The target was a response regulator receiver domain-containing protein from Catalinimonas alkaloidigena.

Target sequence: MKKLRTILIIDDDPIFTEMATMIIKHWQLSEHVISALNGKEGLALLQKYCGADPSSLCPDLILLDINMPVMNGFEFLEEFQHLAFVETPQVIVCTSSQELYDLEKVQKLGVIGNMGKPFKPAKLQEIMEAWEHQHNL

Starting nanobody, numbered sequentially along the chain: EVQLVESGGGLVQPGGSLRLSCTASGMISNIFAMGWYRQAPGNQRELAATILSNGKTLYADSVKGRFTISRDKNTVYLQMNSLKPEDTAVYYCHLLLLGPRPDIPDYWGQGTQVTVSS

In silico complex, binder last:
């Protein structure tokens, strides 16, 4: 997979975010990692960094939890679809239990894959390489 | 080839203390995290505490201030003080390694029972 510019982690579990951030930095999977504790904070970061002249902190990948307070992952995805981007971030769903969410609903909202926890860079690489191959990148 | 050996579980009265230990053996390189998950009957396995390779400790809210995790090389310890009946569970040692890029293999112990009952 290509090295990413910025990964945004949207997850209410600070333990997951800390561990994932350390792994991403250790393997140099992305130049930057930013995080939000819920969907509402995630949208605010996208609006802040992803305008007509995007910051280097505008993410090219979002790791999205589904079960979150304030704004859950489904609510985030509905709002995300209405945002305009120079380059649209790709979304991967990360959840502690794949049996607890509706895969069909997630796929209809345009995510490129899903994975469980803990964060596994081999799974991320698999999803990203499959997506890149499908789009001749 | 990686094995985790847990010890220190048992029966204790409410308010008591226990100290769990877990030693990793085999092909151990580049430990990313060692920690303890617990599972009460009928519940999902949940993280209780973990210690990361940079020394940072992370705790579930339900155990903060009562449990202390520490690590010496390939051995992780969990000091459990002020134990409550709610802490009754099987405690599983969990090891995360930094494998060859991009691999992060994980391993689990067989579990040790902690029972807090009068």
């Amino acid at each position: 997979m290509k090295k990413l510019r910025t990964i945004l982690i949207i997850d209410d579990d600070p333990i997951f975010t800390e561990m994932a951030t350390m792994i991403i930095k250790h393997w140099q999977l992305s130049e930057h990692v930013i995080s939000a504790l819920n969907g509402k904070e995630g949208l605010a970061l996208l609006q802040k960094y992803c305008g007509a002249d995007p910051s280097s902190l505008c993410p090219d990948l979002i790791l999205l939890d589904i079960n979150m307070p304030v704004m859950n992952g489904f609510e985030f995805l509905e709002e995300f679809q209405h945002l305009a981007f120079v380059e649209t971030p790709q979304v991967i769903v990360c959840t502690s239990s794949q049996e607890l969410y509706d895969l069909e609903k997630v796929q209809k909202l345009g995510v490129i894959g899903n994975m469980g926890k803990p964060f596994k860079p081999a799974k991320l690489q698999e999803i990203m390489e499959a997506w890149e191959h499908q789009h001749n990148l | 080839e990686v094995q985790l050996v847990e010890s220190g579980g048992g029966l204790v009265q409410p308010g008591g203390s226990l100290r769990l230990s877990c030693t990793a053996s085999g092909m151990i390189s580049n430990i990313f995290a060692m920690g303890w998950y617990r599972q009460a009957p009928g519940n999902q396995r949940e993280l209780a505490a973990t210690i990361l390779s940079n020394g940072k400790t992370l705790y579930a809210d339900s155990v903060k201030g009562r449990f202390t995790i520490s690590r010496d090389k390939n051995t992780v310890y969990l000091q459990m003080n002020s134990l409550k009946p709610e802490d009754t569970a099987v405690y599983y040692c969990h090891l995360l390694l930094l494998g060859p890029r991009p691999d992060i293999p994980d391993y689990w112990g067989q579990g040790t029972q902690v029972t807090v009952s009068s």

All structures, and the effect of every swap on binding, were computed rather than measured.

## Step 1: F32Y

The F32Y variant was predicted to bind less tightly than the starting design. In CDR1, Phe32 had packed against the target's Met19, Met22 and Ile23. Tyrosine gave no reliable pose, perhaps because its hydroxyl suited this nonpolar patch poorly.

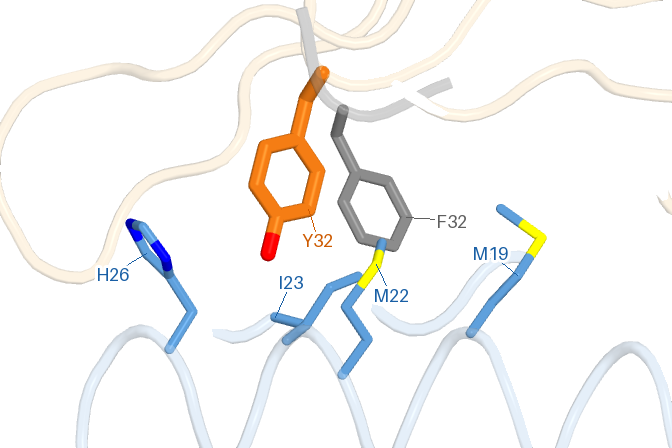
F32Y beside the target's Met19, Met22, Ile23 and His26, with the old side chain gray, the new one orange and target residues blue. Throughout, dashed lines are the polar contacts of just the one model drawn; the text follows the consensus of the predictions, so the two can differ.

## Step 2: L52E

L52E was judged likely to be highly detrimental to binding. Leu52, in CDR2, had rested on the target's Met19 and Met22, and the variant could not be placed with confidence. Burying a carboxylate against methionines, near the target's acidic Glu18, was probably costly.

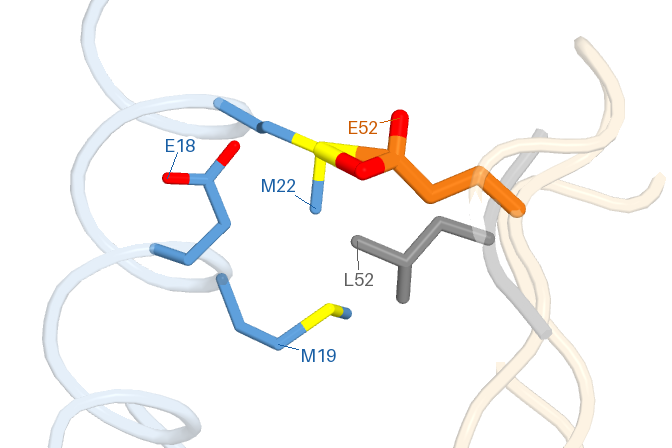
L52E with the target's Glu18, Met19 and Met22.

## Step 3: N54E

The N54E swap was neutral for predicted affinity and was not retained. Asn54, in CDR2, had packed against the target's Met22, which glutamate only grazed. The binder's Phe32 and Leu52 also lost contact with Met19, and its Pro102 with Ala122, at no evident cost.

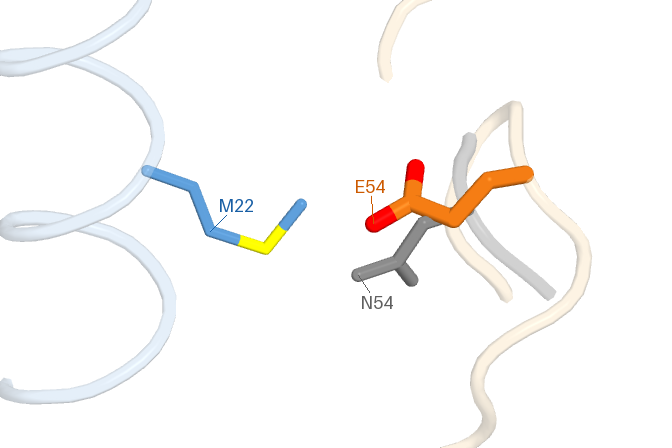
N54E with the target's Met22.

## Step 4: D103I

With D103I, computed binding came out weaker. Asp103, in CDR3, had only brushed the target's Trp27, and isoleucine left the pose uncertain. So marginal a contact did not explain the loss.

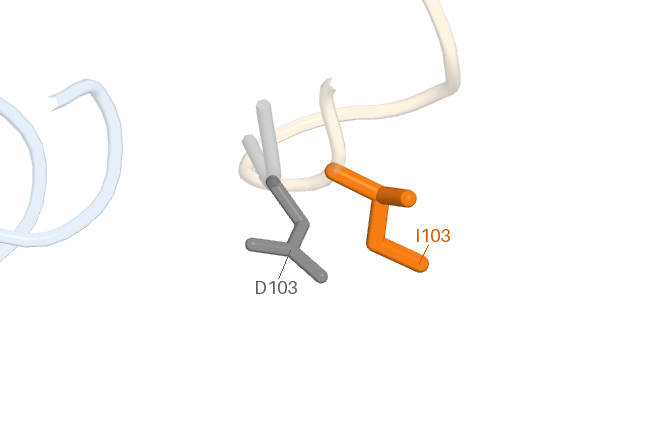
D103I, with no target residue near enough to be drawn.

## Step 5: N54I/D106W

N54I/D106W strongly destabilized the modelled complex, leaving no dependable pose. Asn54 had touched the target's Met22, while Asp106, in CDR3, had formed a salt bridge with its Lys120. Tryptophan could not supply that charge pairing, a plausible cause, although the isoleucine may have shared the blame.

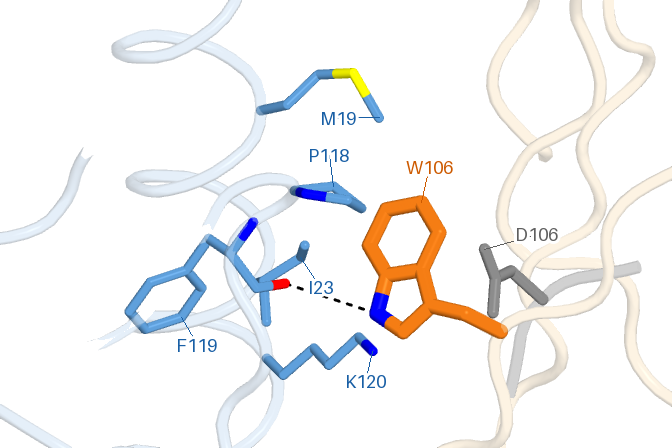
D106W with the target's Met19, Ile23, Pro118, Phe119 and Lys120.

## Step 6: L98P/R101D

The L98P/R101D variant was expected to bind far less tightly. In CDR3, Leu98 had packed against the target's His26 and Trp27, while Arg101 had lain against Trp27 and hydrogen-bonded to its backbone. No credible pose emerged. Proline may have distorted the loop, and aspartate lacked arginine's reach and hydrogen-bond donors, but their effects could not be separated.

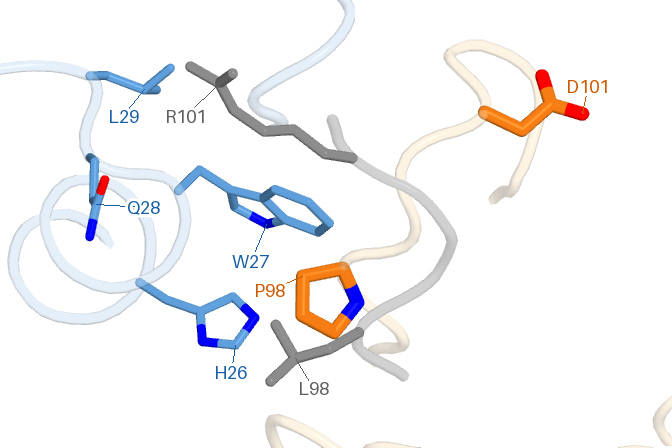
L98P/R101D with the target's His26, Trp27, Gln28 and Leu29.

## Step 7: P105L

P105L was predicted to benefit binding and gave the new working design. Neither residue at this CDR3 position held a steady contact with the target, but its neighbors shifted: Pro102 gained packing on the target's Trp27, and Asp103 on Ala122. Meanwhile the binder's Arg101 let go of Trp27, and its Leu58 of Glu18. Removing proline's backbone constraint may have let the loop settle more favorably.

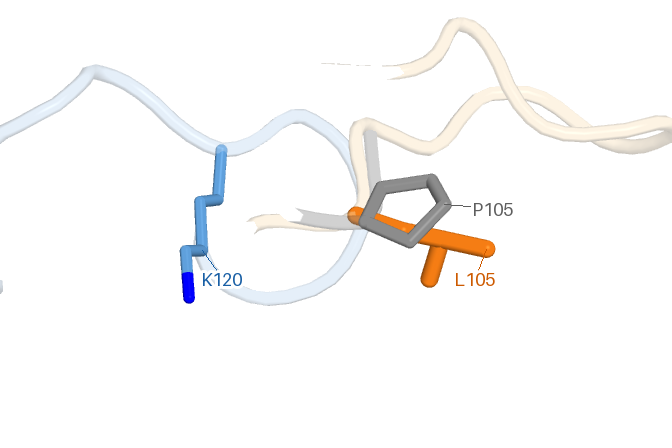
P105L with the target's Lys120.

## Step 8: A33L/G99A

The A33L/G99A pair reduced predicted affinity relative to the working design. In CDR1, Leu33 packed against the target's Met19, which alanine had scarcely reached, while position 99 in CDR3 still only skimmed Trp27. The binder's Phe32 and Leu52 lost Met19, and Ile104 lost Ile23, though Leu58 regained Glu18 and Pro102 reached Gln125. The larger leucine may have displaced its neighbors, but neither swap was tested alone.

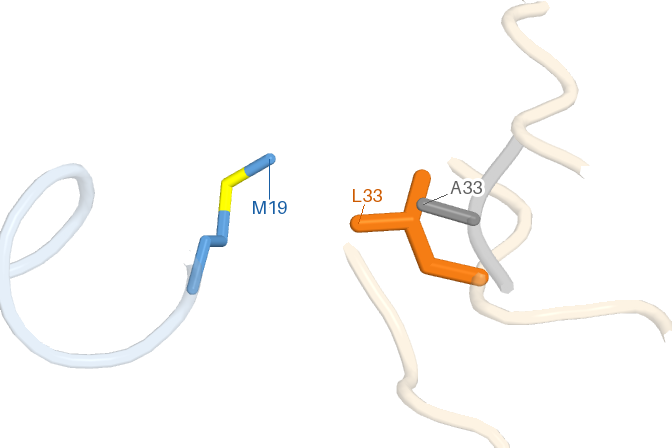
A33L with the target's Met19.

## Step 9: L96F

With L96F, modelled binding came out weaker than for the working design. Leu96, in CDR3, had packed against the target's Pro118. Phenylalanine kept that contact and added Met19, while the binder's Asp103 lost Ala122. The ring may have been too bulky to leave the loop undisturbed.

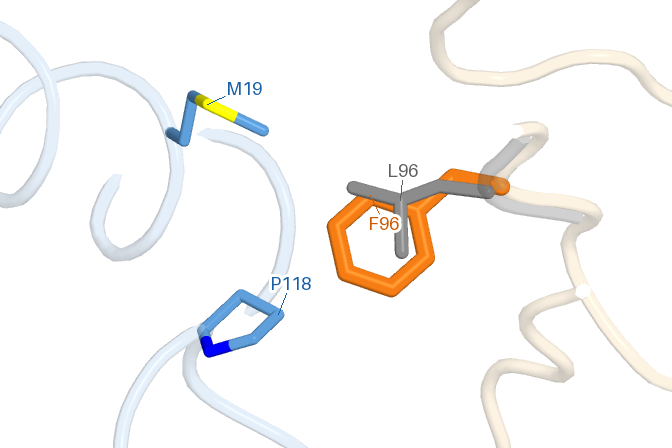
L96F with the target's Met19 and Pro118.

## Step 10: L98N/P102M

The computed verdict on L98N/P102M was destabilizing. Leu98 had packed against the target's His26, whereas the polar asparagine hardly reached His26 or Trp27. Met102 kept proline's contact with Trp27 and added Leu29, Pro121, Ala122 and Gln125, with a backbone hydrogen bond to Ala122. Elsewhere, the binder's Asn54 gained Met22 and its Asp103 lost Ala122. The wider contact possibly failed to repay the loss of leucine's packing or proline's rigidity.

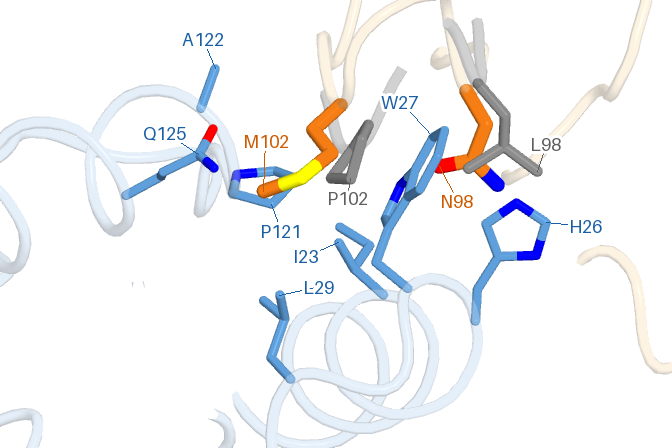
L98N/P102M with the target's Ile23, His26, Trp27, Leu29, Pro121, Ala122 and Gln125.

## Step 11: G99P

The G99P variant was predicted to bind more tightly and became the working design. Proline, like glycine, made only glancing contact with the target's Trp27, so contacts did not account for the gain. Replacing a flexible residue with a rigid one may have held CDR3 nearer its bound shape.

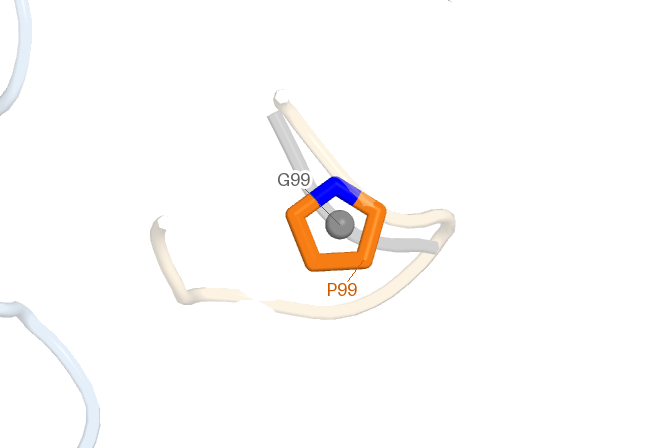
G99P, with no target residue close enough to be shown.

## Step 12: L98Y/D106E

L98Y/D106E was judged likely to favor binding, and both swaps were carried forward. Tyr98 kept leucine's contacts with the target's His26 and Trp27 and extended to Ile23. Glu106 preserved the salt bridge to Lys120 and added packing on Pro118. The binder's Leu58 gained Met19, while its Ile104 lost packing on Lys120. Both new side chains offered more reach while keeping the earlier interactions, and either could have produced the gain.

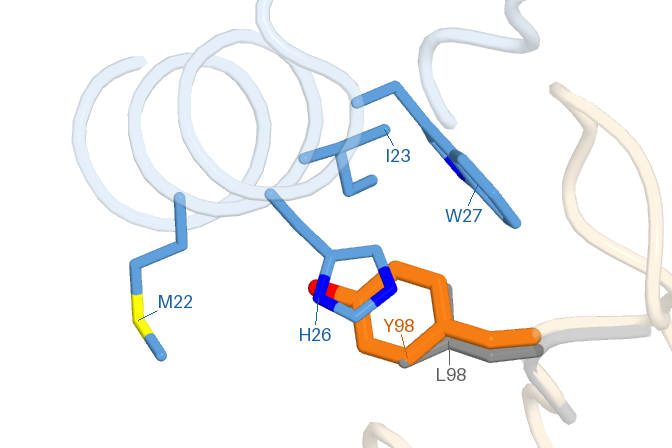
L98Y with the target's Met22, Ile23, His26 and Trp27.

## Step 13: F32V

The F32V swap lowered predicted affinity. Phe32 had spanned the target's Met19, Met22 and Ile23, but valine reached only Ile23. The binder's Leu58 traded Met19 for Glu18, and its Ile104 gained Pro118 and Lys120. Together with F32Y, this suggested that the site needed a side chain both large and fully nonpolar.

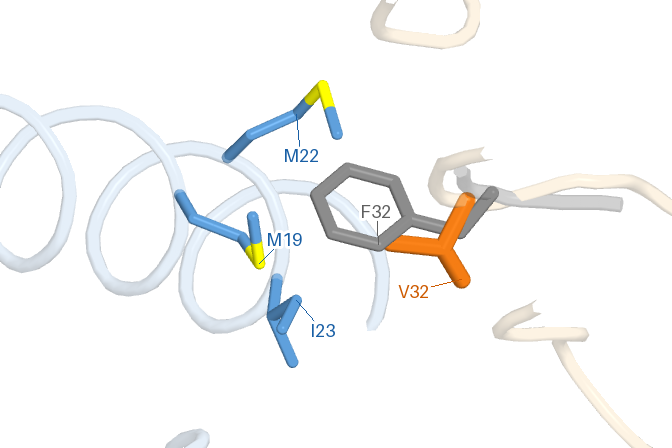
F32V with the target's Met19, Met22 and Ile23.

## Step 14: L52G/I104Y

With L52G/I104Y, computed binding came out far weaker, and no pose was trustworthy. Leu52 had covered the target's Met19 and Met22, and Ile104, in CDR3, had sat against Ile23 and Pro121. Glycine removed a hydrophobic side chain, and tyrosine may have crowded its site, so either could have been responsible.

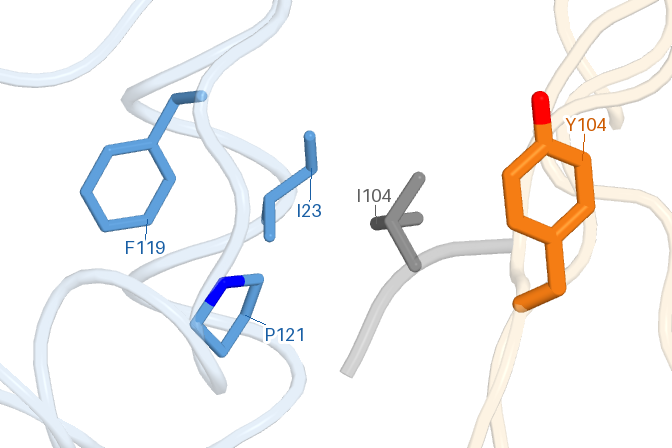
I104Y, overlaid on the earlier design's pose, with the target's Ile23, Phe119 and Pro121.

## Step 15: P102Y

P102Y proved strongly destabilizing in the prediction. Tyrosine kept proline's contact with the target's Trp27 and added Leu29, Pro121 and Gln125, while the binder's Leu58 lost Met19. As with Met102, broader contact accompanied a poorer result, suggesting that proline's compactness or its hold on the backbone mattered more.

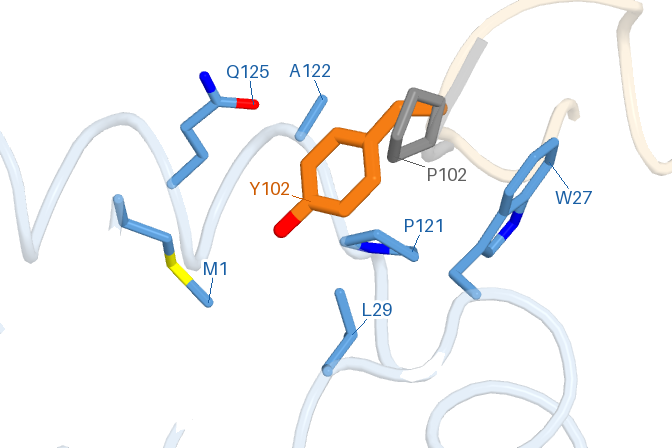
P102Y with the target's Met1, Trp27, Leu29, Pro121, Ala122 and Gln125.

## Step 16: K56R

The K56R variant was predicted to bind about as tightly as the working design and was not adopted. At this CDR2 position, lysine and arginine each packed against the target's Glu18 and formed a salt bridge with it, so either positive side chain appeared adequate.

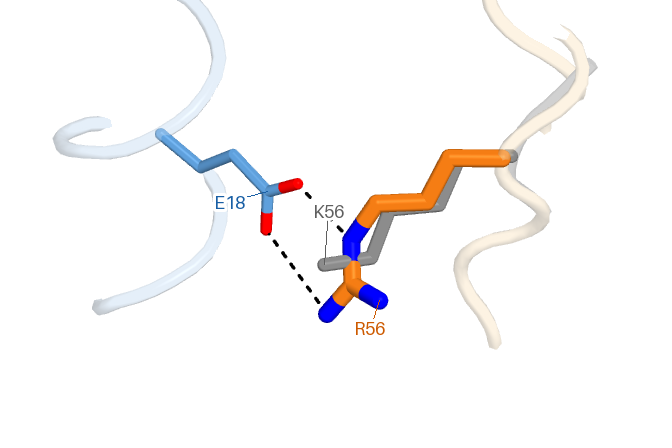
K56R with the target's Glu18.

## The final design and the target's preferences

The best design carried L98Y/G99P/P105L/D106E, all in CDR3. It was predicted to bind far better than the starting nanobody, with a confidently modelled interface.

Final sequence: EVQLVESGGGLVQPGGSLRLSCTASGMISNIFAMGWYRQAPGNQRELAATILSNGKTLYADSVKGRFTISRDKNTVYLQMNSLKPEDTAVYYCHLLLYPPRPDILEYWGQGTQVTVSS

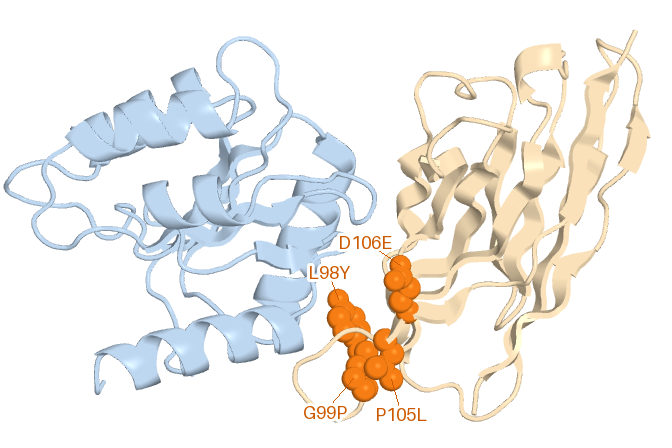
The final complex, with the target pale blue, the binder pale orange and the side chains that differ from the start as orange spheres.

The predictions favored nonpolar cover for the target's helical patch of Ile15, Met19, Met22 and Ile23, supplied by the binder's Phe32, Leu47, Leu52, Leu58 and Ile104. They also favored a design with Tyr98 against the target's His26 and Trp27, and with complementary charges: lysine or arginine at binder position 56 for Glu18, and an acid at 106 for Lys120. Within CDR3, they preferred Leu96 against the target's Pro118, proline at 99 and 102, and leucine over proline at 105. Asp103, which ultimately hydrogen-bonded to the target's Trp27 and Ala122, was better than isoleucine.

The predictions argued against a smaller or more polar residue at binder position 32, a negative charge at 52, and added bulk at 96 or 102. Extra contacts alone were a poor guide, since two of the gains came from loop residues with little or no contact with the target.